Scientist: The target is the DUF427 domain-containing protein from Goekera deserti, possibly just one domain of it: MTTARWNGTVIAESDDIVTVEGNAYFPRESVVGDVLRPSATTSHCPWKGEASYFSLEVDGKTNTDAVWTYDAPKDAAAEITGRLAFWKGVEVS

The starting minibinder is: GNEFERILGENPEEKFMKIVKSAFIEFRRDKGLAEFKLDSEKNVEIFLNYFLEYLREDYGVKDEKVLEKFEKLFREKKEEIIKELKNQ

Here is the predicted structure of the unmutated complex.
Amino acid sequence: MTTARWNGTVIAESDDIVTVEGNAYFPRESVVGDVLRPSATTSHCPWKGEASYFSLEVDGKTNTDAVWTYDAPKDAAAEITGRLAFWKGVEVS
Amino acid sequence: GNEFERILGENPEEKFMKIVKSAFIEFRRDKGLAEFKLDSEKNVEIFLNYFLEYLREDYGVKDEKVLEKFEKLFREKKEEIIKELKNQ
Repeated sequence: MTTARWNGTVIAESDDIVTVEGNAYFPRESVVGDVLRPSATTSHCPWKGEASYFSLEVDGKTNTDAVWTYDAPKDAAAEITGRLAFWKGVEVS
Repeated sequence: GNEFERILGENPEEKFMKIVKSAFIEFRRDKGLAEFKLDSEKNVEIFLNYFLEYLREDYGVKDEKVLEKFEKLFREKKEEIIKELKNQ
């Protein structure tokens, strides 16, 4: 069981993790509670493609763009399609 | 047009800043540097070097003269870049 936690709160939990470049990619449905907020932020990786972002909101606190996803990755990254990865102080264990 | 103008297109200031923002997120996210800030000349140079490599890899820029144009534009807009990325 892999758990993502921010500010002491579990925000995602799953046994179904794909690890790419040291980042754990969670199924979208593994998110616990209504913590994701839309963001217009994108970035581009040469081999994975375009990342989209969500912010986290937990107990009235916001972690801007702390979650990324590749909804339409390049073929080499197909296994992480639609999965969520976390950074900016989100602890994965 | 040349490759510099092709990459930036019809809205070059907007496109340039979008490319810079993307490079900055990728730099911090993939290097585990979420706390990295453009708060010193050293850090600006570190990010600029990454930005030029990002252009090579993501945009396929092979011509060093085109990279020099992007570097000059980055330096011209340095204060705007620092301001824009402060809230990232």

Every structure and outcome here comes from computing and comparing predicted complexes, not from measurement.

Would R29N+D58H tighten or loosen the binder's grip on the target?

Colleague: Loosen it greatly, by prediction. In the starting design, our incumbent, R29 on helix 2 hydrogen-bonds to target Y53 and Y70 and lies against W68 and W87. Binder D58 on helix 3 bonds to target H44 and touches P46. The variant has no reliable placement. Asparagine may be too short to reach those aromatic rings, but either mutation could be responsible.

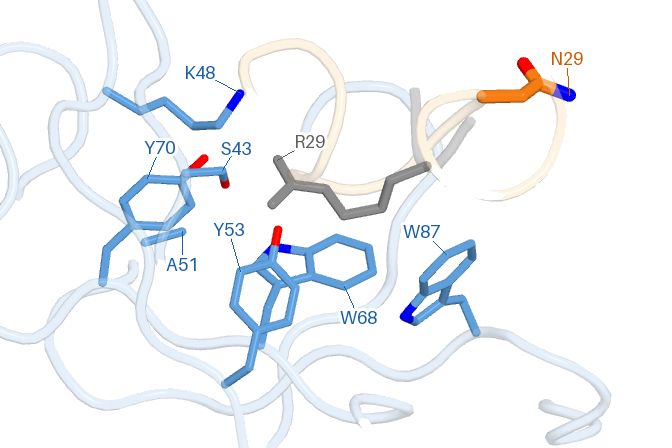
R29N near target Y53, W68, Y70 and W87, with the old side chain gray, the new one orange and target residues blue. Dashes in these pictures mark polar contacts in a single prediction; the discussion ignores those that don't recur across predictions.

Scientist: If I25L+E26H were adopted, would it be worth keeping?

Colleague: No, predicted binding declines. On binder helix 2, I25 rests against target S43 and Y53, while E26 hydrogen-bonds to S43 and lies along S43, H44 and C45. With both replaced, the binding arrangement becomes uncertain, and this pair alone cannot show which change matters.

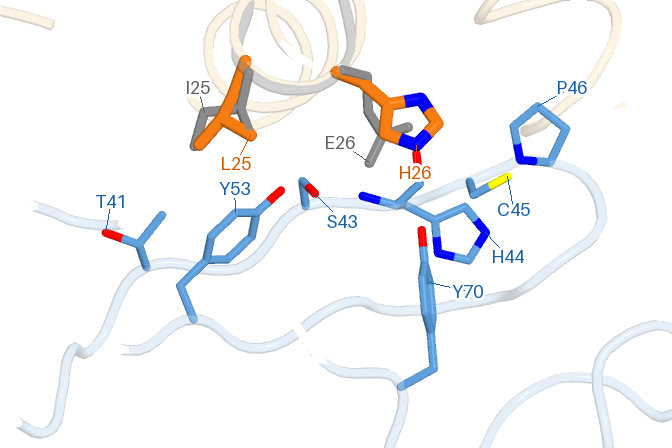
I25L+E26H with target S43, H44, C45 and Y53.

Scientist: Were the binder to carry I25E+E57D, how would it fare?

Colleague: Likely far worse than the incumbent, with no dependable docking. Binder E57 on helix 3 only grazes target P46, so I suspect I25E more. It puts a charge where a hydrophobic side chain meets target Y53, and stripping water from a carboxylate is costly.

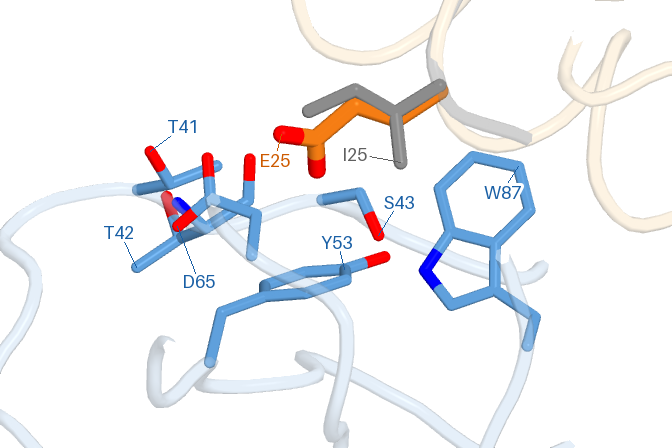
I25E laid onto the earlier design's pose, with target S43, Y53 and W87.

Scientist: Is S22T+Y54K an upgrade?

Colleague: No, a predicted downgrade. Binder S22 on helix 2 sits against target S43, and both it and Y54 on helix 3 hydrogen-bond to the backbone of target H44. The variant's contacts are too uncertain to read. Threonine's extra methyl might crowd that backbone, though the new lysine could also contribute.

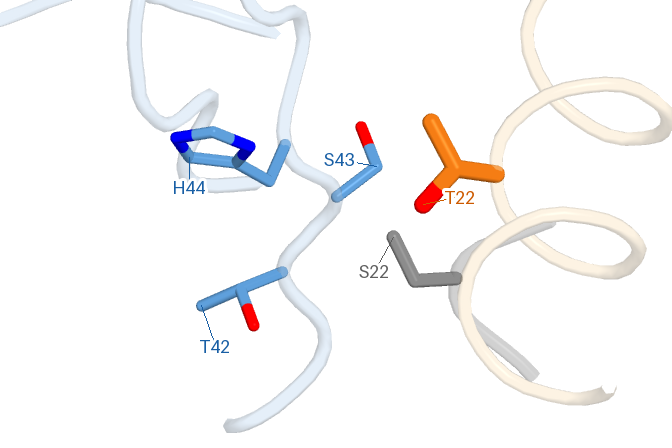
S22T beside target T42, S43 and H44.

Scientist: Would Y54F+Q88E tighten or loosen the grip?

Colleague: Neither, likely, so the incumbent stays. Lacking the hydroxyl, binder F54 loses the bond to target H44's backbone and only brushes H44 and P46. The binder's terminal residue 88 gives up faint contact with target D65 and K88. Binder D58 also loses its bond to H44, while D30 gains one to target N23. The tyrosine's hydrogen bond appears dispensable.

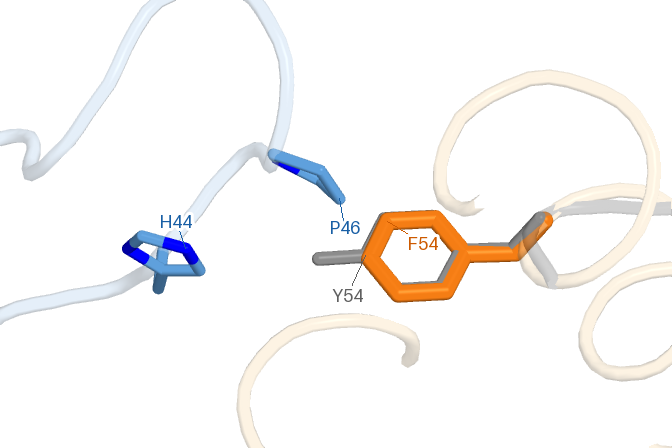
Y54F with target H44 and P46, the old binder laid onto the new pose.

Scientist: Would S22D+R29M be worth keeping for binding purposes?

Colleague: No, computed binding declines sharply, and no clear docking emerges. Aspartate at binder position 22 cannot donate a hydrogen bond as serine can, which may matter beside target H44's backbone. Methionine at 29 keeps some length but lacks arginine's polar tip for bonding to target Y53 and Y70. Either loss could explain it.

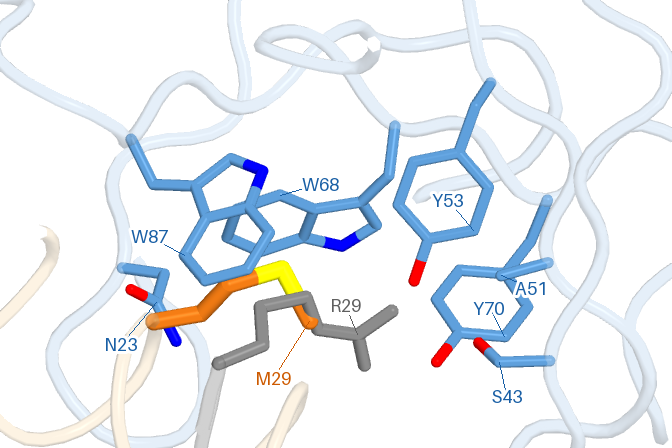
R29M among target Y53, W68, Y70 and W87.

Scientist: How would a binder with I25M fare against the target?

Colleague: Likely on par with the incumbent, so it isn't adopted. Binder M25 keeps isoleucine's contacts with target S43 and Y53 and also reaches W87. Its neighbor E26, however, loses its hydrogen bond to target S43 and its packing against S43 and H44. The gains and losses may cancel.

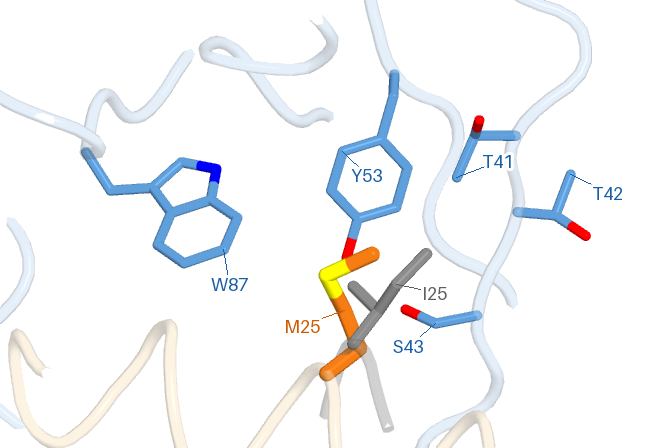
I25M with target S43, Y53 and W87.

Scientist: Does I25L+R29P count as an upgrade?

Colleague: No, a large downgrade in the predictions, leaving no trustworthy complex. Proline removes the binder arginine that spans target Y53, W68, Y70 and W87. It also lacks the backbone NH that a helix uses, so it may distort helix 2. Leucine's share cannot be separated here.

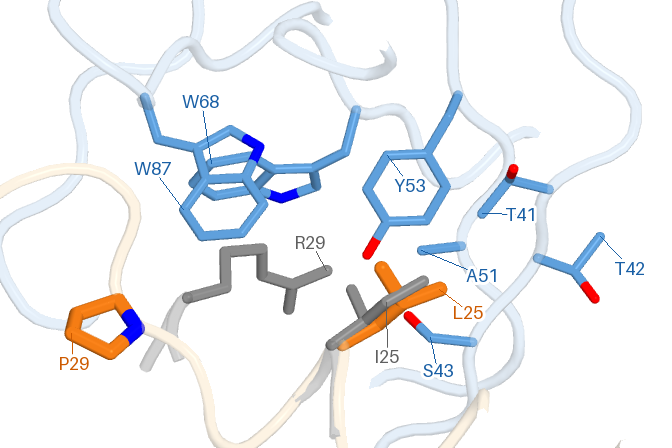
I25L+R29P laid onto the earlier design's pose, with target S43, Y53, W68 and W87.

Scientist: Does I25F make the grip tighter or looser?

Colleague: Looser, as modelled, and the binder's position becomes uncertain. Phenylalanine is hydrophobic too, but its rigid ring may not fit the space by target S43 and Y53 that accepts isoleucine or flexible methionine.

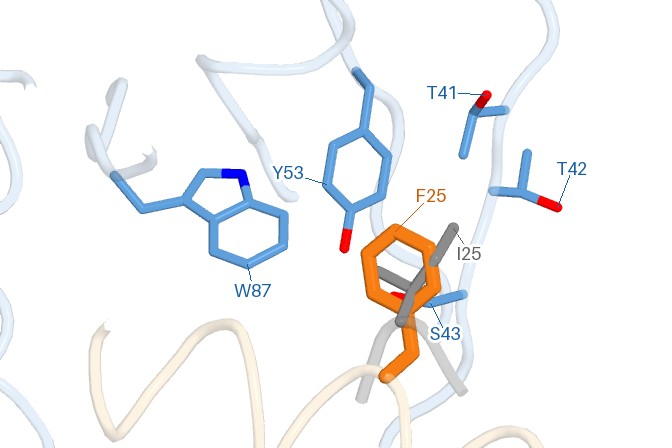
I25F near target S43, Y53 and W87.

Scientist: Would I25L alone be worth adopting?

Colleague: No, expected binding declines, again without a settled placement. Leucine matches isoleucine in size but branches farther from the backbone, so shape seems to matter against target S43 and Y53. This mutation could by itself account for the decline with I25L+E26H.

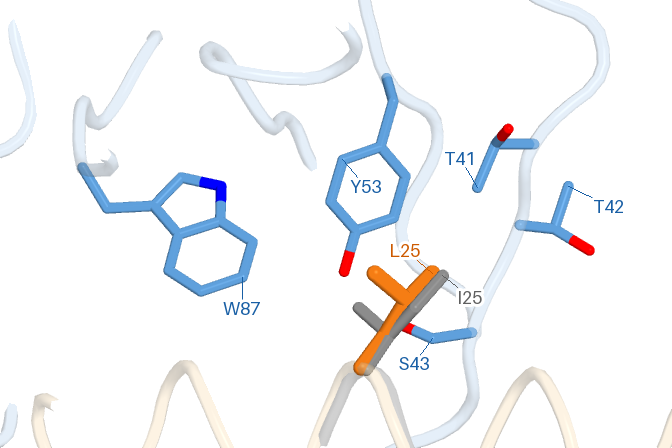
I25L near target S43, Y53 and W87.

Scientist: Were the binder to carry Y54M, how would it compare?

Colleague: Likely far better, and it becomes the incumbent. Binder M54 gives up the bond to target H44's backbone and makes no lasting target contact. Elsewhere, binder S22 now nestles against H44 and binder Y59 against target P46, while binder E26 and D58 lose contacts with H44. Since the F54 variant also drops the backbone bond without improving, my inference is that a flexible, nonaromatic side chain lets the helices settle differently.

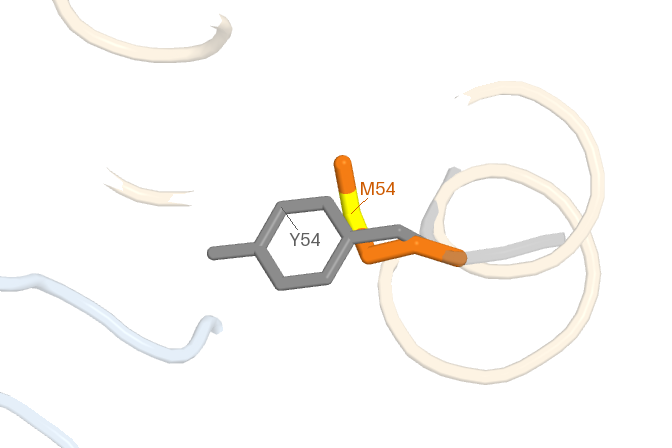
Y54M, with the old binder laid onto the new pose and no target residue close enough to draw.

Scientist: Is S22A an upgrade on that?

Colleague: No, a steep predicted downgrade, with no reliable docking. Binder S22 fits against target S43 and H44 and bonds to H44's backbone. Alanine removes only the hydroxyl, which suggests that this small polar group anchors the interface.

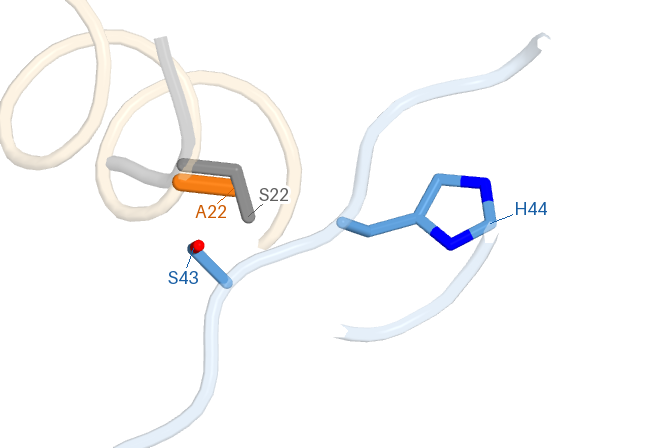
S22A beside target S43 and H44.

Scientist: Would E35D+L85Y tighten or loosen the hold?

Colleague: Tighten it, by prediction, and both mutations carry forward. Binder position 35 is in a loop and 85 is on helix 4, and neither has a persistent target contact before or after. The contacts don't explain the gain, and neither mutation can be credited alone.

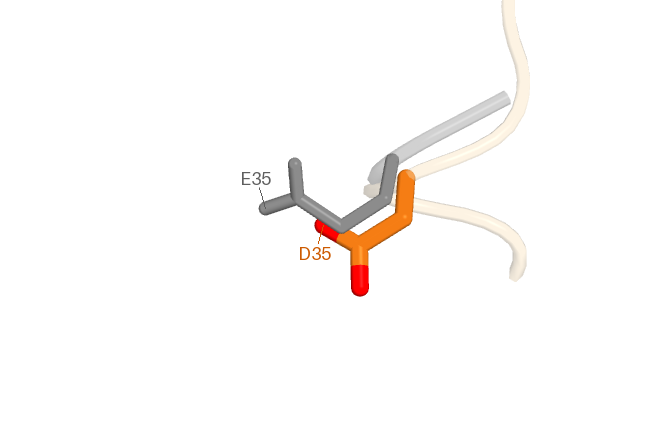
E35D, with no target residue close enough to draw.

Scientist: If E26H+D58A were added, would it be worth keeping?

Colleague: Yes, modelled binding improves, making this the incumbent. Binder H26 keeps glutamate's hydrogen bond and packing with target S43 and adds contact with C45. Binder A58 still touches target P46, leaves W47, and removes a negative charge near target E21. Binder K21 gains a bond to target T42's backbone, while R29 loses some packing on target Y53. Less repulsion and a snugger histidine are both plausible causes.

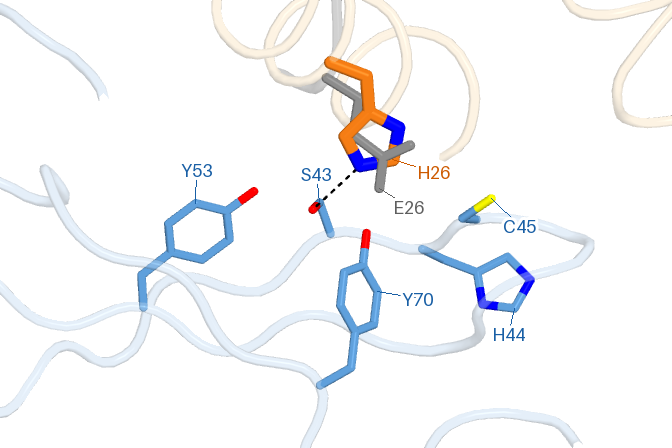
E26H with target S43, H44 and C45.

Scientist: How would the binder fare with F27L?

Colleague: Likely far worse than the incumbent. Neither residue at this helix 2 position holds a target contact, yet the neighbors rearrange. Binder K21, S22 and I25 lose contacts with target T42, S43 and Y53, respectively, while binder H26 picks up target E21 and W47. The phenylalanine may brace the binding helix from within the binder.

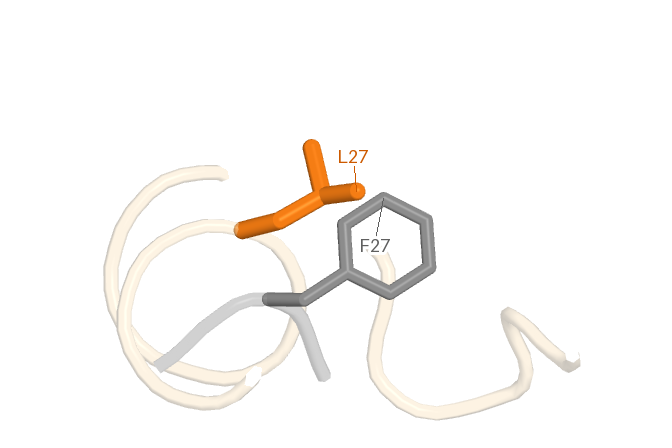
F27L, with no target residue close enough to draw.

Scientist: Is H26I+F27L an upgrade?

Colleague: No, a large computed downgrade. Binder I26 still touches target C45 but loses histidine's bond and packing with S43, and L27 stays off the interface. F27L alone gives a large decline too, so this says little about isoleucine.

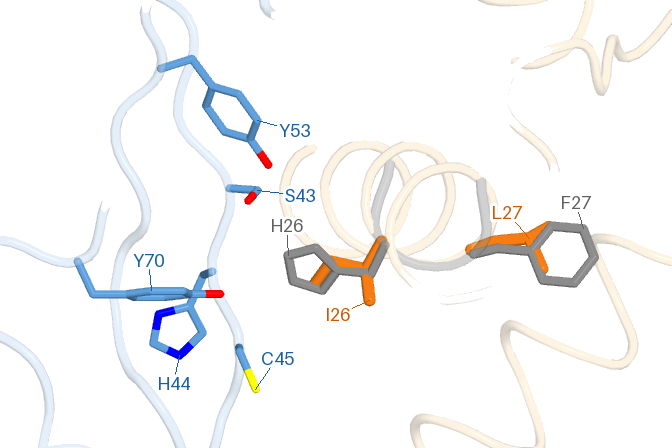
H26I+F27L with target S43, H44 and C45.

Scientist: Would F70G strengthen or weaken the grip?

Colleague: Neither, likely, and the incumbent stands. Binder position 70, on helix 4, has no stable target contact either way. Binder E3 gains a hydrogen bond and packing with target H44, to no evident benefit. Replacing a large ring with glycine can destabilize a helical fold, so unchanged predicted binding need not make it harmless.

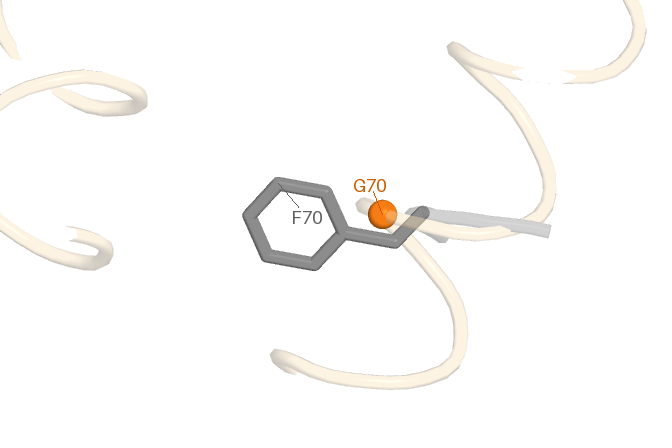
Binder F70G, with no target residue close enough to draw.

Scientist: Would H26I+K72R be worth keeping?

Colleague: No, predicted binding declines. Binder I26 lies against target S43 and C45 but cannot make histidine's hydrogen bond, and binder K21 loses its bond to target T42, although R29 regains packing on target Y53. Binder position 72 on helix 4 stays off the interface. That points toward H26I, without isolating it.

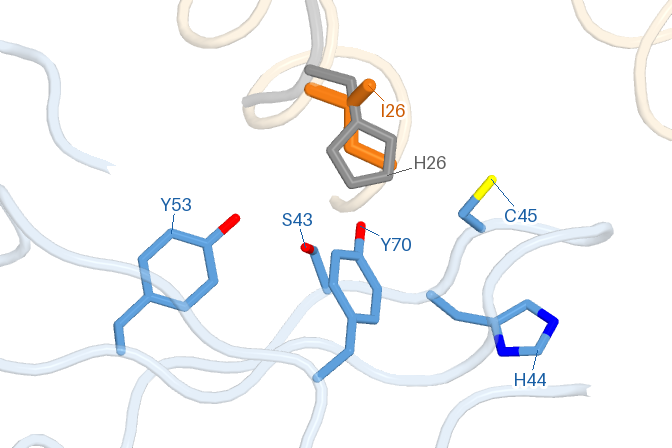
H26I with target S43, H44 and C45.

Scientist: Which design comes out best overall?

Colleague: The one carrying E26H+E35D+Y54M+D58A+L85Y, which has a confidently modelled interface and is predicted to bind far better than the start: GNEFERILGENPEEKFMKIVKSAFIHFRRDKGLADFKLDSEKNVEIFLNYFLEMLREAYGVKDEKVLEKFEKLFREKKEEIIKEYKNQ

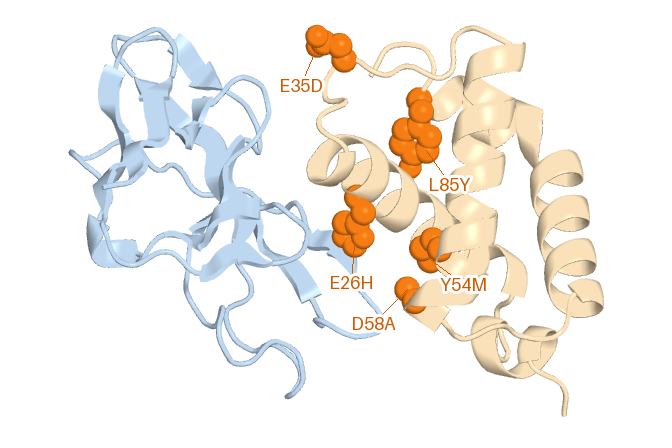
The whole final complex, with the target pale blue, the binder pale orange and side chains that differ from the start as orange spheres.

Scientist: What does this target want from a binder?

Colleague: The predictions favor an interface carried by binder helix 2. Position 22 suits a small serine that bonds to target H44's backbone. Position 25 suits isoleucine or methionine against target S43 and Y53. Position 26 seems to prefer a hydrogen-bonding side chain, such as histidine, facing target S43. Arginine at 29 reaches target Y53, W68, Y70 and W87 despite the nearby positive K48. Every variant replacing it fares far worse, though each carries a second mutation.

Around that core, binder K21 and D30 bond to target T42 and N23, respectively, binder R28 and A34 cover target W87, and binder A58 and Y59 meet target P46. Away from direct contact, the predictions favor phenylalanine at binder position 27, methionine at 54, and D35 together with Y85.

They argue against removing the binder's hydroxyl at 22, putting leucine or phenylalanine at 25, or shrinking F27 to leucine. More tentatively, they also disfavor a negative charge at 25 or 58, a purely hydrophobic residue at 26, and proline within the binding helix.